# Designing an antibody Fv against a DUF3227 protein

The target is a DUF3227 domain-containing protein from the TACK group: MLGVNVGDLLRKASEALGPSIHDVLKFHLRKNLGEDPFLVVEKNPRRFLDALMLTAGSENAVVYLKLLCIQLNKMGININETEFINAFKERKPDKLKKALGLT

The starting Fv, with heavy (HC) and light (LC) chains each numbered sequentially: VH: QVQLVQSGAEVKKPGSSVKVSCKASGYNFAYQFISWVRQAPGQGLEWMGRIVAAIDETNYAQKFQGRVTITADKSTSTAYMELSSLRSEDTAVYYCARRDIFDIGIDGIDYWGQGTTVTVSS VL: QSVLTQPPSASGTPGQRVTISCSGSSSNIGVEGVNWYQQLPGTAPKLLIYDNSNRPRGVPDRFSGSKSGTSASLAISGLQSEDEADYYCAAFDVSLSTWVFGGGIKLTVL

Computed backbone of the complex, before any changes:
Amino acid sequence: MLGVNVGDLLRKASEALGPSIHDVLKFHLRKNLGEDPFLVVEKNPRRFLDALMLTAGSENAVVYLKLLCIQLNKMGININETEFINAFKERKPDKLKKALGLT
Amino acid sequence: QVQLVQSGAEVKKPGSSVKVSCKASGYNFAYQFISWVRQAPGQGLEWMGRIVAAIDETNYAQKFQGRVTITADKSTSTAYMELSSLRSEDTAVYYCARRDIFDIGIDGIDYWGQGTTVTVSS
Amino acid sequence: QSVLTQPPSASGTPGQRVTISCSGSSSNIGVEGVNWYQQLPGTAPKLLIYDNSNRPRGVPDRFSGSKSGTSASLAISGLQSEDEADYYCAAFDVSLSTWVFGGGIKLTVL
């Protein structure tokens, strides 16, 4: 837990989906945001979600977040899916940190 | 190369059910959207629903809610669509179609099965 | 009927530019990408345009798509006899949580 942050956890969960999903999505999100999307999510989950919806559409965005939830649970982080997804509606990371057990 | 091969034509009586299979070749079946679209004779395309096997999640058009069940078997890379309480209006060609969650932008290719004709007659 | 509205038919002559329209709403075309499908007689539909304006590999550049507000357009330049087909627009609808199609438009090449 010490030194672990939101961006690092979500990056690891996304990498576990494989390069055909993670690398493709990261490339397009980086192009949209102008910076590393997993650094953006640490500061502003809503900005990450908006970029994800713009890049992939709302259906794909929601499915991606559900896939992340599955990977986080496999990593031993006990995630409530609804709480996790709703935390991305916030411009501050407080609820997302809570959903990930970092607070 | 991705191919979608559907089960053969069916003739059914009103009130019965039909189950159409769609076997996908290639890889990443679990992370693909497998959608079902039908087309009545001389009519347009009608989206019925889809499944994403990796999250075992279905989404159905409201018109078919309660009559359609879409399932997937990851071990055989096969999706199924079952439509119950058949009526003559359900006579149509039924297609499965595949879309990768994020990969369509690279190839831009959407793969469709050959179609399965279901005829409902008394 | 269909959630997206298309005229039932259009026509053109070889070499012309034809524009095919699709009208939706703020819950679909206004906020989501539009796909276009071509269906030749007796065949399965084929993706022609995705996310408003992108062409899949193998689709000629004489096909182009655009979107303005809640309406989308497919343009076909240098019309050819093999372009005679049915054309469908489609988009995800966020209020219905489903994909929706237009009713289709039959393009005749005279």

Every structure and binding outcome here is a computed prediction, not a measurement.

## Heavy-chain loops against the target helices

Problem: What does leucine in place of HC Phe33, in CDR-H1, do?

Solution: Predicted binding is weaker. Phe33 rests against target Glu59, Asn60 and Val63, a surface leucine may cover less well. The variant cannot be placed reliably, so its contacts are unknown.

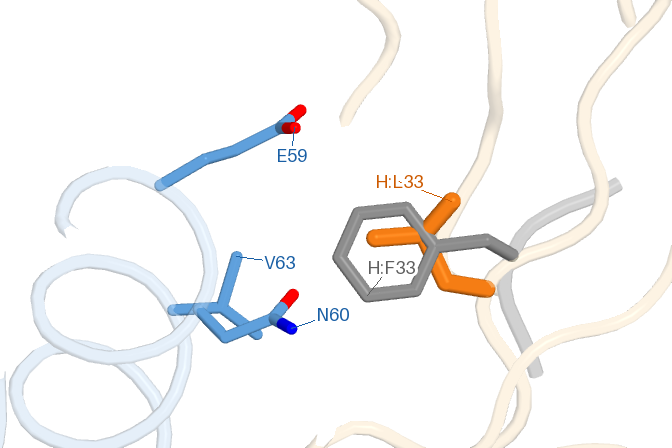
Leucine (orange) in place of HC Phe33 (gray), beside target Glu59, Asn60 and Val63 (blue). In every panel, a dashed line is a polar contact in that particular model; the discussion ignores those that don't recur across predictions.

Problem: How does the starting design fare with tyrosine in place of HC Glu57 (CDR-H2) and serine in place of HC Phe102 (CDR-H3)?

Solution: It comes out far behind in the prediction, with no dependable pose. Glu57 forms a salt bridge with target Lys66, while Phe102 nestles among target Ile21, Leu25, Ala56 and Tyr64. Losing either the charge or the ring could be responsible.

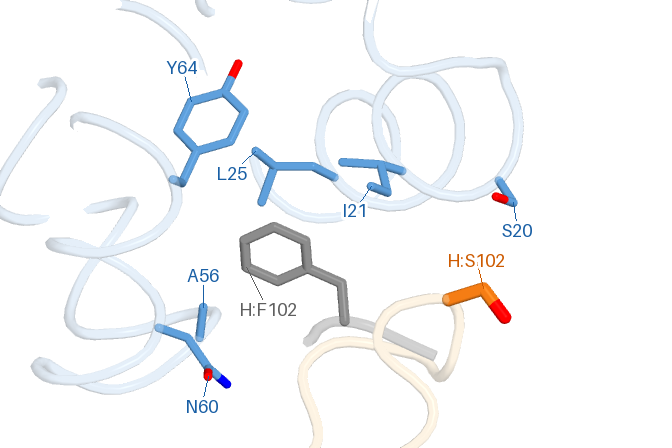
Serine in place of HC Phe102, overlaid on the earlier pose near target Ile21, Leu25, Ala56 and Tyr64.

Problem: What about alanine in place of HC Phe33?

Solution: Predicted binding is greatly reduced, and the pose is uncertain. A methyl group presumably leaves target Glu59, Asn60 and Val63 even less covered than leucine does.

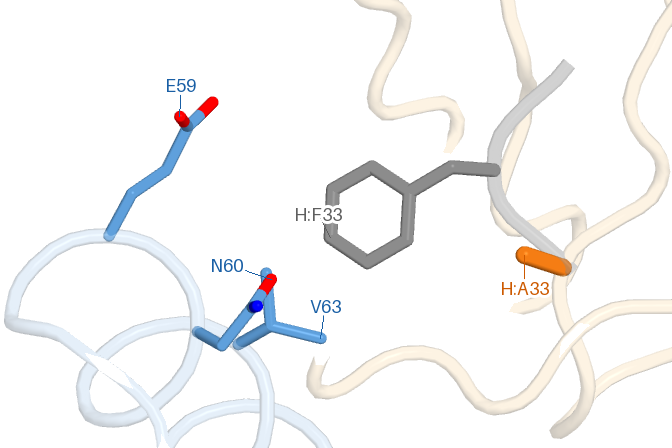
Alanine in place of HC Phe33, with target Glu59, Asn60 and Val63.

Problem: What follows from methionine in place of HC Phe33 and arginine in place of HC Glu57?

Solution: The pair is predicted to be very damaging, and no trustworthy pose emerges. Methionine lacks the flat ring, and arginine may repel target Lys66, which glutamate attracts.

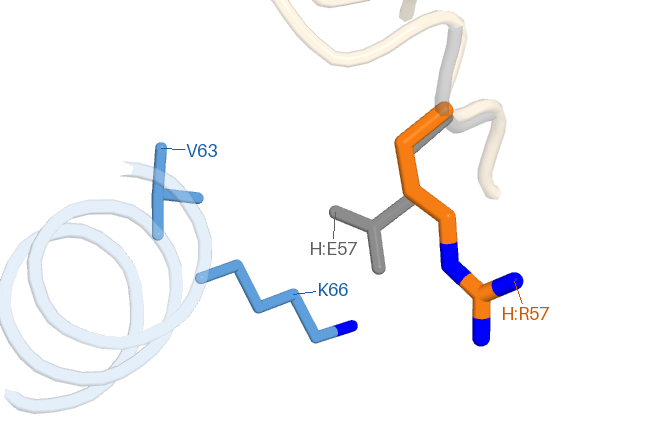
Arginine in place of HC Glu57, overlaid on the earlier pose near target Val63 and Lys66.

Problem: How do serine in place of HC Arg99 and tryptophan in place of HC Ile101, both in CDR-H3, fare?

Solution: They are computed to be highly unfavorable. Arg99 pairs with target Glu59 and hydrogen-bonds to Asn60. Ile101 touches target Asn60 and Val63, and its backbone also bonds to Asn60. The new pose is unresolved, but serine cannot supply the salt bridge and tryptophan may be too bulky.

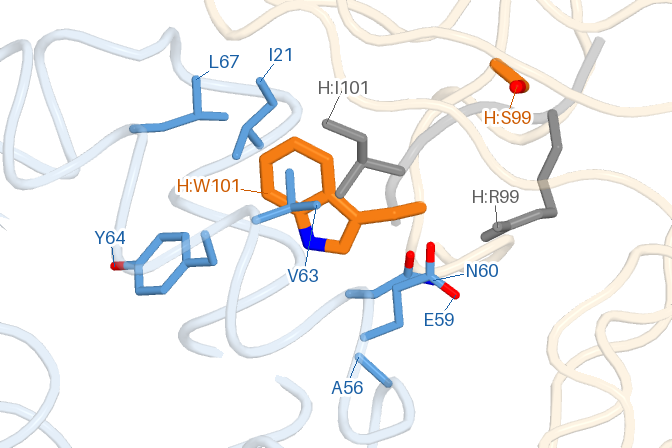
Serine in place of HC Arg99 and tryptophan in place of HC Ile101, with target Glu59, Asn60 and Val63.

Problem: What happens with methionine in place of HC Tyr31 and serine in place of HC Phe33?

Solution: Predicted binding is much weaker, with no reliable placement. CDR-H1 gives up the ring touching target Ile21 and the ring over Glu59, Asn60 and Val63, and either loss may matter. The starting design remains the best design so far.

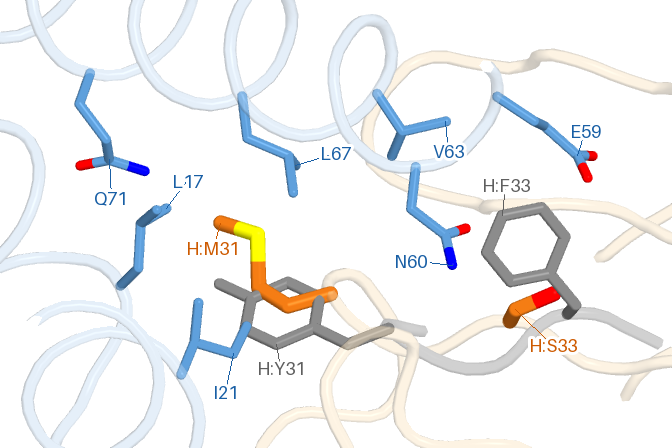
Methionine in place of HC Tyr31 and serine in place of HC Phe33, with target Ile21, Glu59, Asn60 and Val63.

Problem: What does leucine in place of HC Ile101 do?

Solution: Predicted binding is greatly improved, and the substitution is carried forward. Leucine keeps isoleucine's backbone bond and packing while also reaching target Ile21 and Tyr64. Branching farther from the backbone probably suits this hydrophobic spot. Elsewhere, HC Asn28 gains a hydrogen bond to target Ser20, and HC Ile104 meets target Thr55.

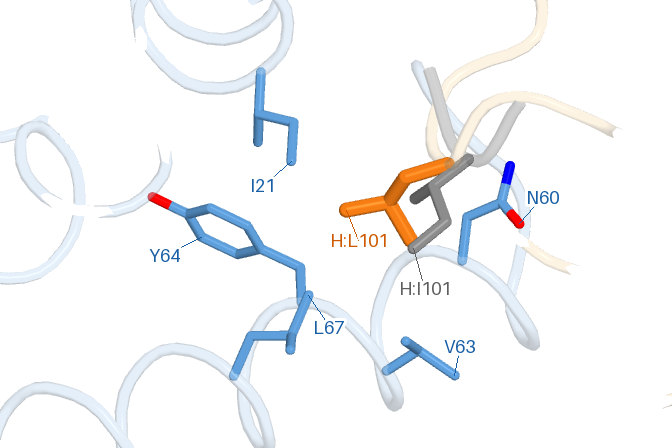
Leucine in place of HC Ile101, with target Ile21, Asn60, Val63 and Tyr64.

## The Glu59 site and the neighboring hydrophobic patch

Problem: What comes of asparagine in place of HC Tyr27 (CDR-H1) and tyrosine in place of LC Phe92 (CDR-L3)?

Solution: The variant comes out ahead in the prediction and becomes the best design so far. Neither residue at HC 27 steadily touches the target, and both rings at LC 92 lie against target Glu59, so the contacts do not explain the gain.

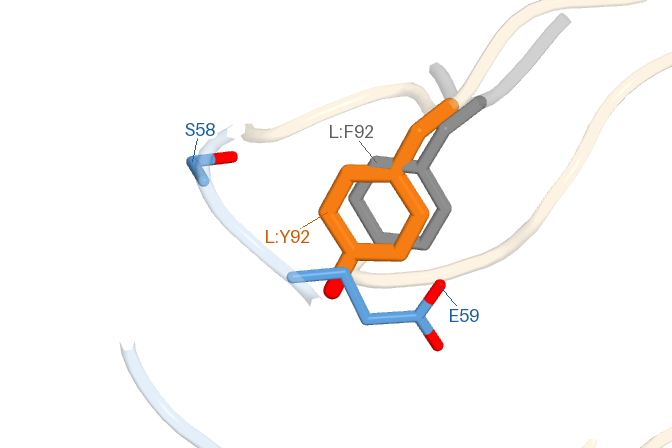
Tyrosine in place of LC Phe92, with target Ser58 and Glu59.

Problem: What about lysine in place of HC Leu101 and leucine in place of HC Phe102?

Solution: Predicted binding is sharply reduced, and the pose is uncertain. Leu101 adjoins target Val63 and Tyr64, where burying a charge is probably costly. Leucine may also underfill Phe102's space among target Ile21, Leu25, Leu52, Ala56 and Tyr64.

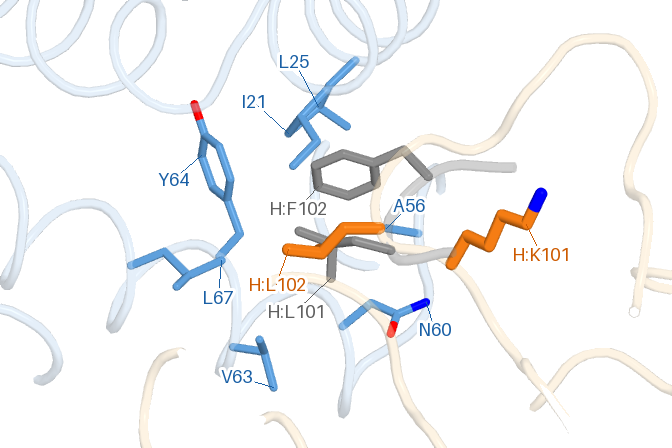
Lysine in place of HC Leu101 and leucine in place of HC Phe102, with target Ile21, Leu25, Val63 and Tyr64.

Problem: What if leucine in place of HC Phe102 comes instead with glutamate in place of HC Ala54, in CDR-H2?

Solution: This variant comes out behind in the prediction. Ala54 only grazes target Leu67 and Ile70, whereas Glu54 presses on Leu67 and forms a salt bridge with target Lys74. Leu102 touches target Ile21, Val24 and Leu25 but loses Leu52, Ala56 and Tyr64, which may outweigh the new bridge.

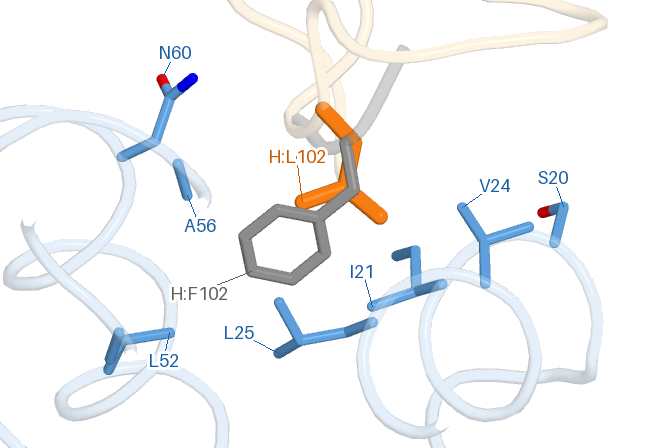
Leucine in place of HC Phe102, with target Ile21, Val24, Leu25, Leu52 and Ala56.

Problem: How do lysine in place of HC Arg99 and valine in place of HC Leu101 fare?

Solution: Together they are predicted to be very damaging. Lys99 loses arginine's bonds to target Glu59 and Asn60, and Val101 retains only target Val63. HC Phe102 cedes target Leu25 and Ala56 to HC Ile104, and HC Asn28 loses its hydrogen bond, suggesting that the loops shift.

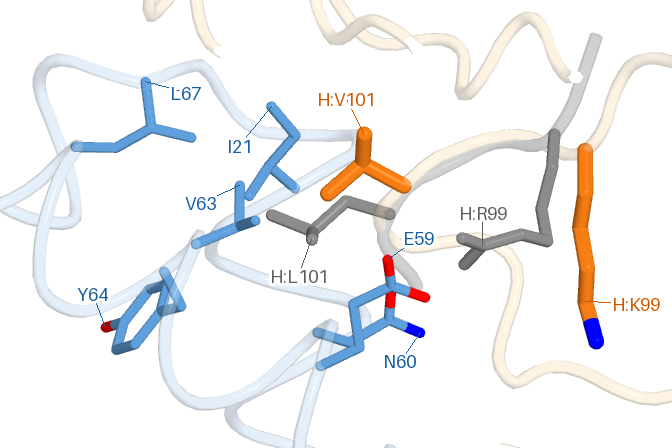
Lysine in place of HC Arg99 and valine in place of HC Leu101, with target Glu59, Asn60 and Val63.

Problem: What results from threonine in place of HC Glu57 and tyrosine in place of HC Ile104, in CDR-H3?

Solution: Predicted binding is reduced. Neither new residue holds a steady contact, so the bridge to target Lys66 and Ile104's packing against target His28 vanish. HC Phe102 takes over target Asn60 from HC Phe33, and HC Asp103 hydrogen-bonds to His28, apparently without compensating.

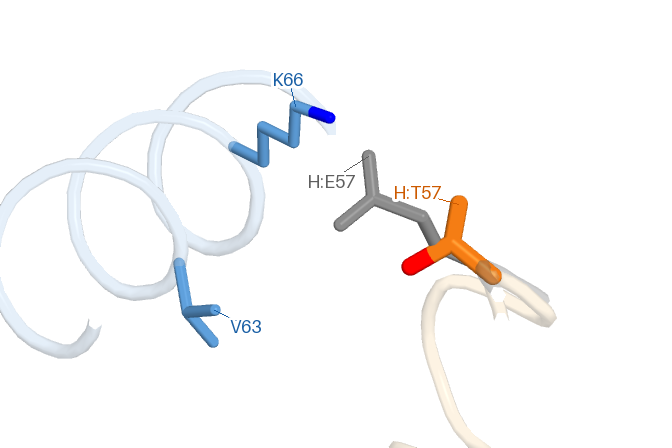
Threonine in place of HC Glu57, with target Val63 and Lys66.

Problem: What if lysine in place of HC Arg99 accompanies asparagine in place of HC Asp103?

Solution: Predicted binding is essentially unchanged, and the pair is not kept. Here Lys99 reproduces arginine's bonds to target Glu59 and Asn60, while position 103 has no stable contact either way. This suggests that lysine's earlier setback depends on the accompanying valine.

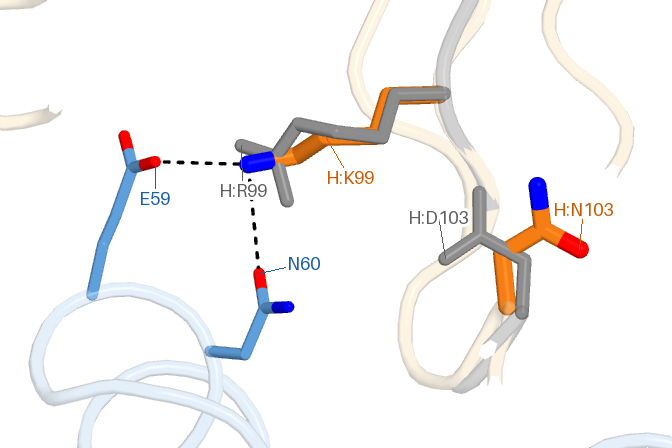
Lysine in place of HC Arg99 and asparagine in place of HC Asp103, with target Glu59 and Asn60.

## CDR-H2, the far side of CDR-H3, and CDR-L3

Problem: What does alanine in place of HC Ile55 do?

Solution: It is computed to be unfavorable. Ile55 spans target Val63, Lys66, Leu67 and Ile70. Alanine merely brushes the last two and seems too short for this largely nonpolar helix face.

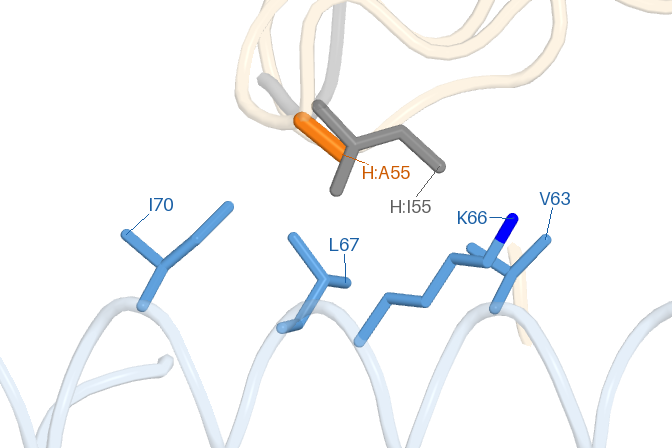
Alanine in place of HC Ile55, with target Val63, Lys66, Leu67 and Ile70.

Problem: What happens with leucine in place of HC Ile104 and lysine in place of HC Asp107?

Solution: The pair is predicted to be advantageous and joins the best design so far. Position 104 trades packing against target His28 for a backbone hydrogen bond to it. Lys107 meets target Ala56, whereas aspartate has no steady partner, and HC Ile106 gains target Leu25, His28 and Thr55. The loop appears to sit more snugly, though neither substitution can be credited alone.

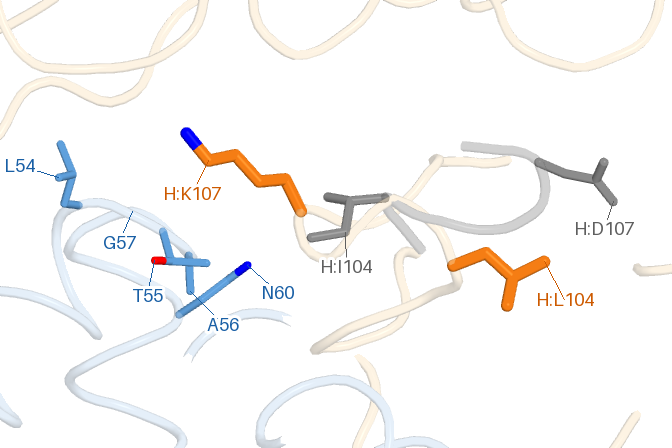
Leucine in place of HC Ile104 and lysine in place of HC Asp107, with the old binder overlaid on the new pose near target Thr55 and Ala56.

Problem: How does leucine in place of HC Ile55 fare?

Solution: It is predicted to be tolerated, with no clear gain, so isoleucine stays. Both touch target Val63, Lys66, Leu67 and Ile70, suggesting that nonpolar bulk matters more here than branching.

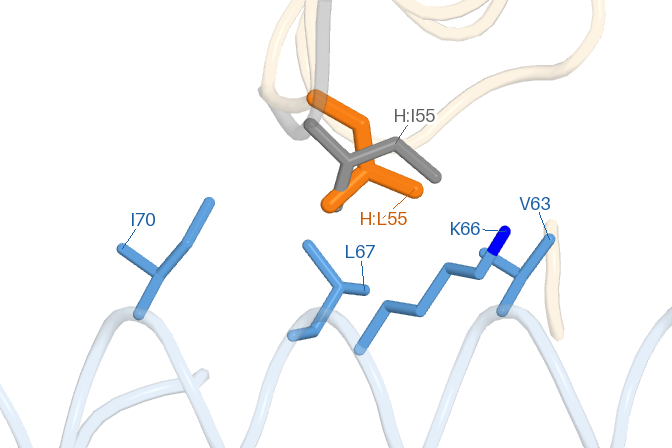
Leucine in place of HC Ile55, with target Val63, Lys66, Leu67 and Ile70.

Problem: What about lysine in place of LC Tyr92?

Solution: Predicted binding is much weaker. Packing against target Glu59 gives way to a salt bridge, perhaps redundant because HC Arg50 and Arg99 already pair with that residue. HC Leu104 gains packing against target His28, but HC Ile106 loses target Leu25 and His28, and HC Glu57 loses packing against target Lys66.

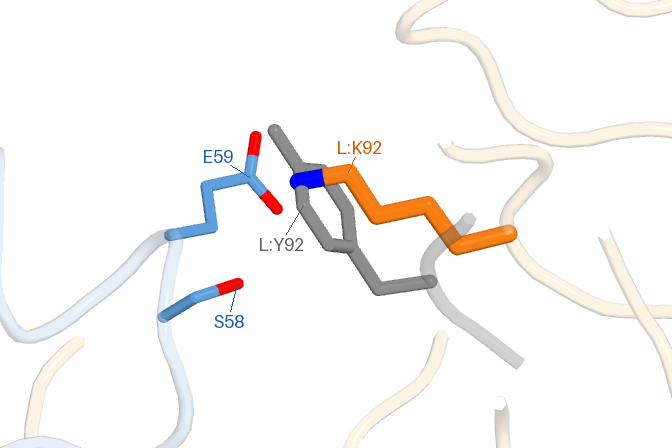
Lysine in place of LC Tyr92, with target Ser58 and Glu59.

Problem: What comes of leucine in place of HC Ala54 and arginine in place of LC Tyr92?

Solution: The variant comes out far behind in the prediction. Arg92 both touches target Glu59 and forms a salt bridge with it, HC Leu54 meets target Leu67, and HC Leu104 gains target Leu25 and Ala56. However, HC Ile55 loses target Val63 and Lys66, and HC Leu101 loses target Ile21. The new side chains may displace more valuable packing.

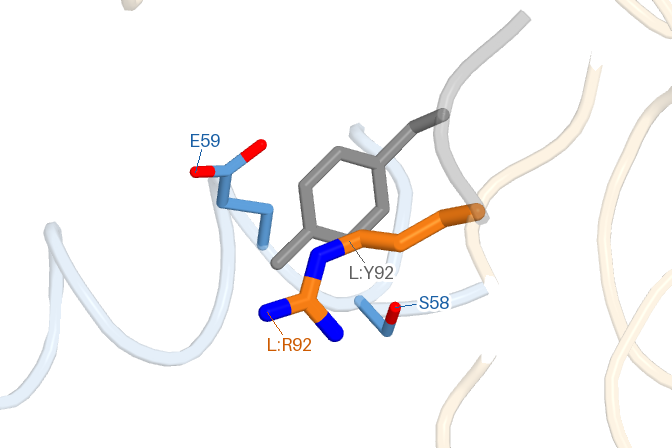
Arginine in place of LC Tyr92, with target Ser58 and Glu59.

## The whole interface

The best design overall carries HC Asn27, Leu101, Leu104 and Lys107 with LC Tyr92. It has a confidently modelled interface and far stronger predicted binding than the start.

Its sequence: VH: QVQLVQSGAEVKKPGSSVKVSCKASGNNFAYQFISWVRQAPGQGLEWMGRIVAAIDETNYAQKFQGRVTITADKSTSTAYMELSSLRSEDTAVYYCARRDLFDLGIKGIDYWGQGTTVTVSS VL: QSVLTQPPSASGTPGQRVTISCSGSSSNIGVEGVNWYQQLPGTAPKLLIYDNSNRPRGVPDRFSGSKSGTSASLAISGLQSEDEADYYCAAYDVSLSTWVFGGGIKLTVL

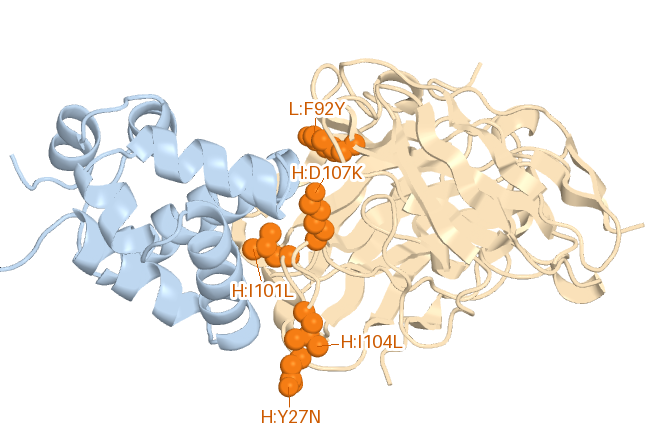
The final complex, with the target pale blue, the binder pale orange and the changed side chains as orange spheres.

The predictions favor hydrophobic coverage of the target helices: leucine at HC 101 and phenylalanine at HC 102 around target Ile21, phenylalanine at HC 33 over target Asn60 and Val63, and isoleucine or leucine at HC 55 along target Leu67 and Ile70. HC Leu104 and Lys107 are favored as a pair, with HC Ile106 packing between them.

Around that core, they favor positive charges at HC 50 and 99 facing target Glu59, an aromatic ring beside it at LC 92, and glutamate at HC 57 facing target Lys66. They disfavor shrinking the hydrophobic anchors, combinations that put tryptophan, lysine or valine at HC 101, and a positive charge at LC 92, even when it adds a salt bridge.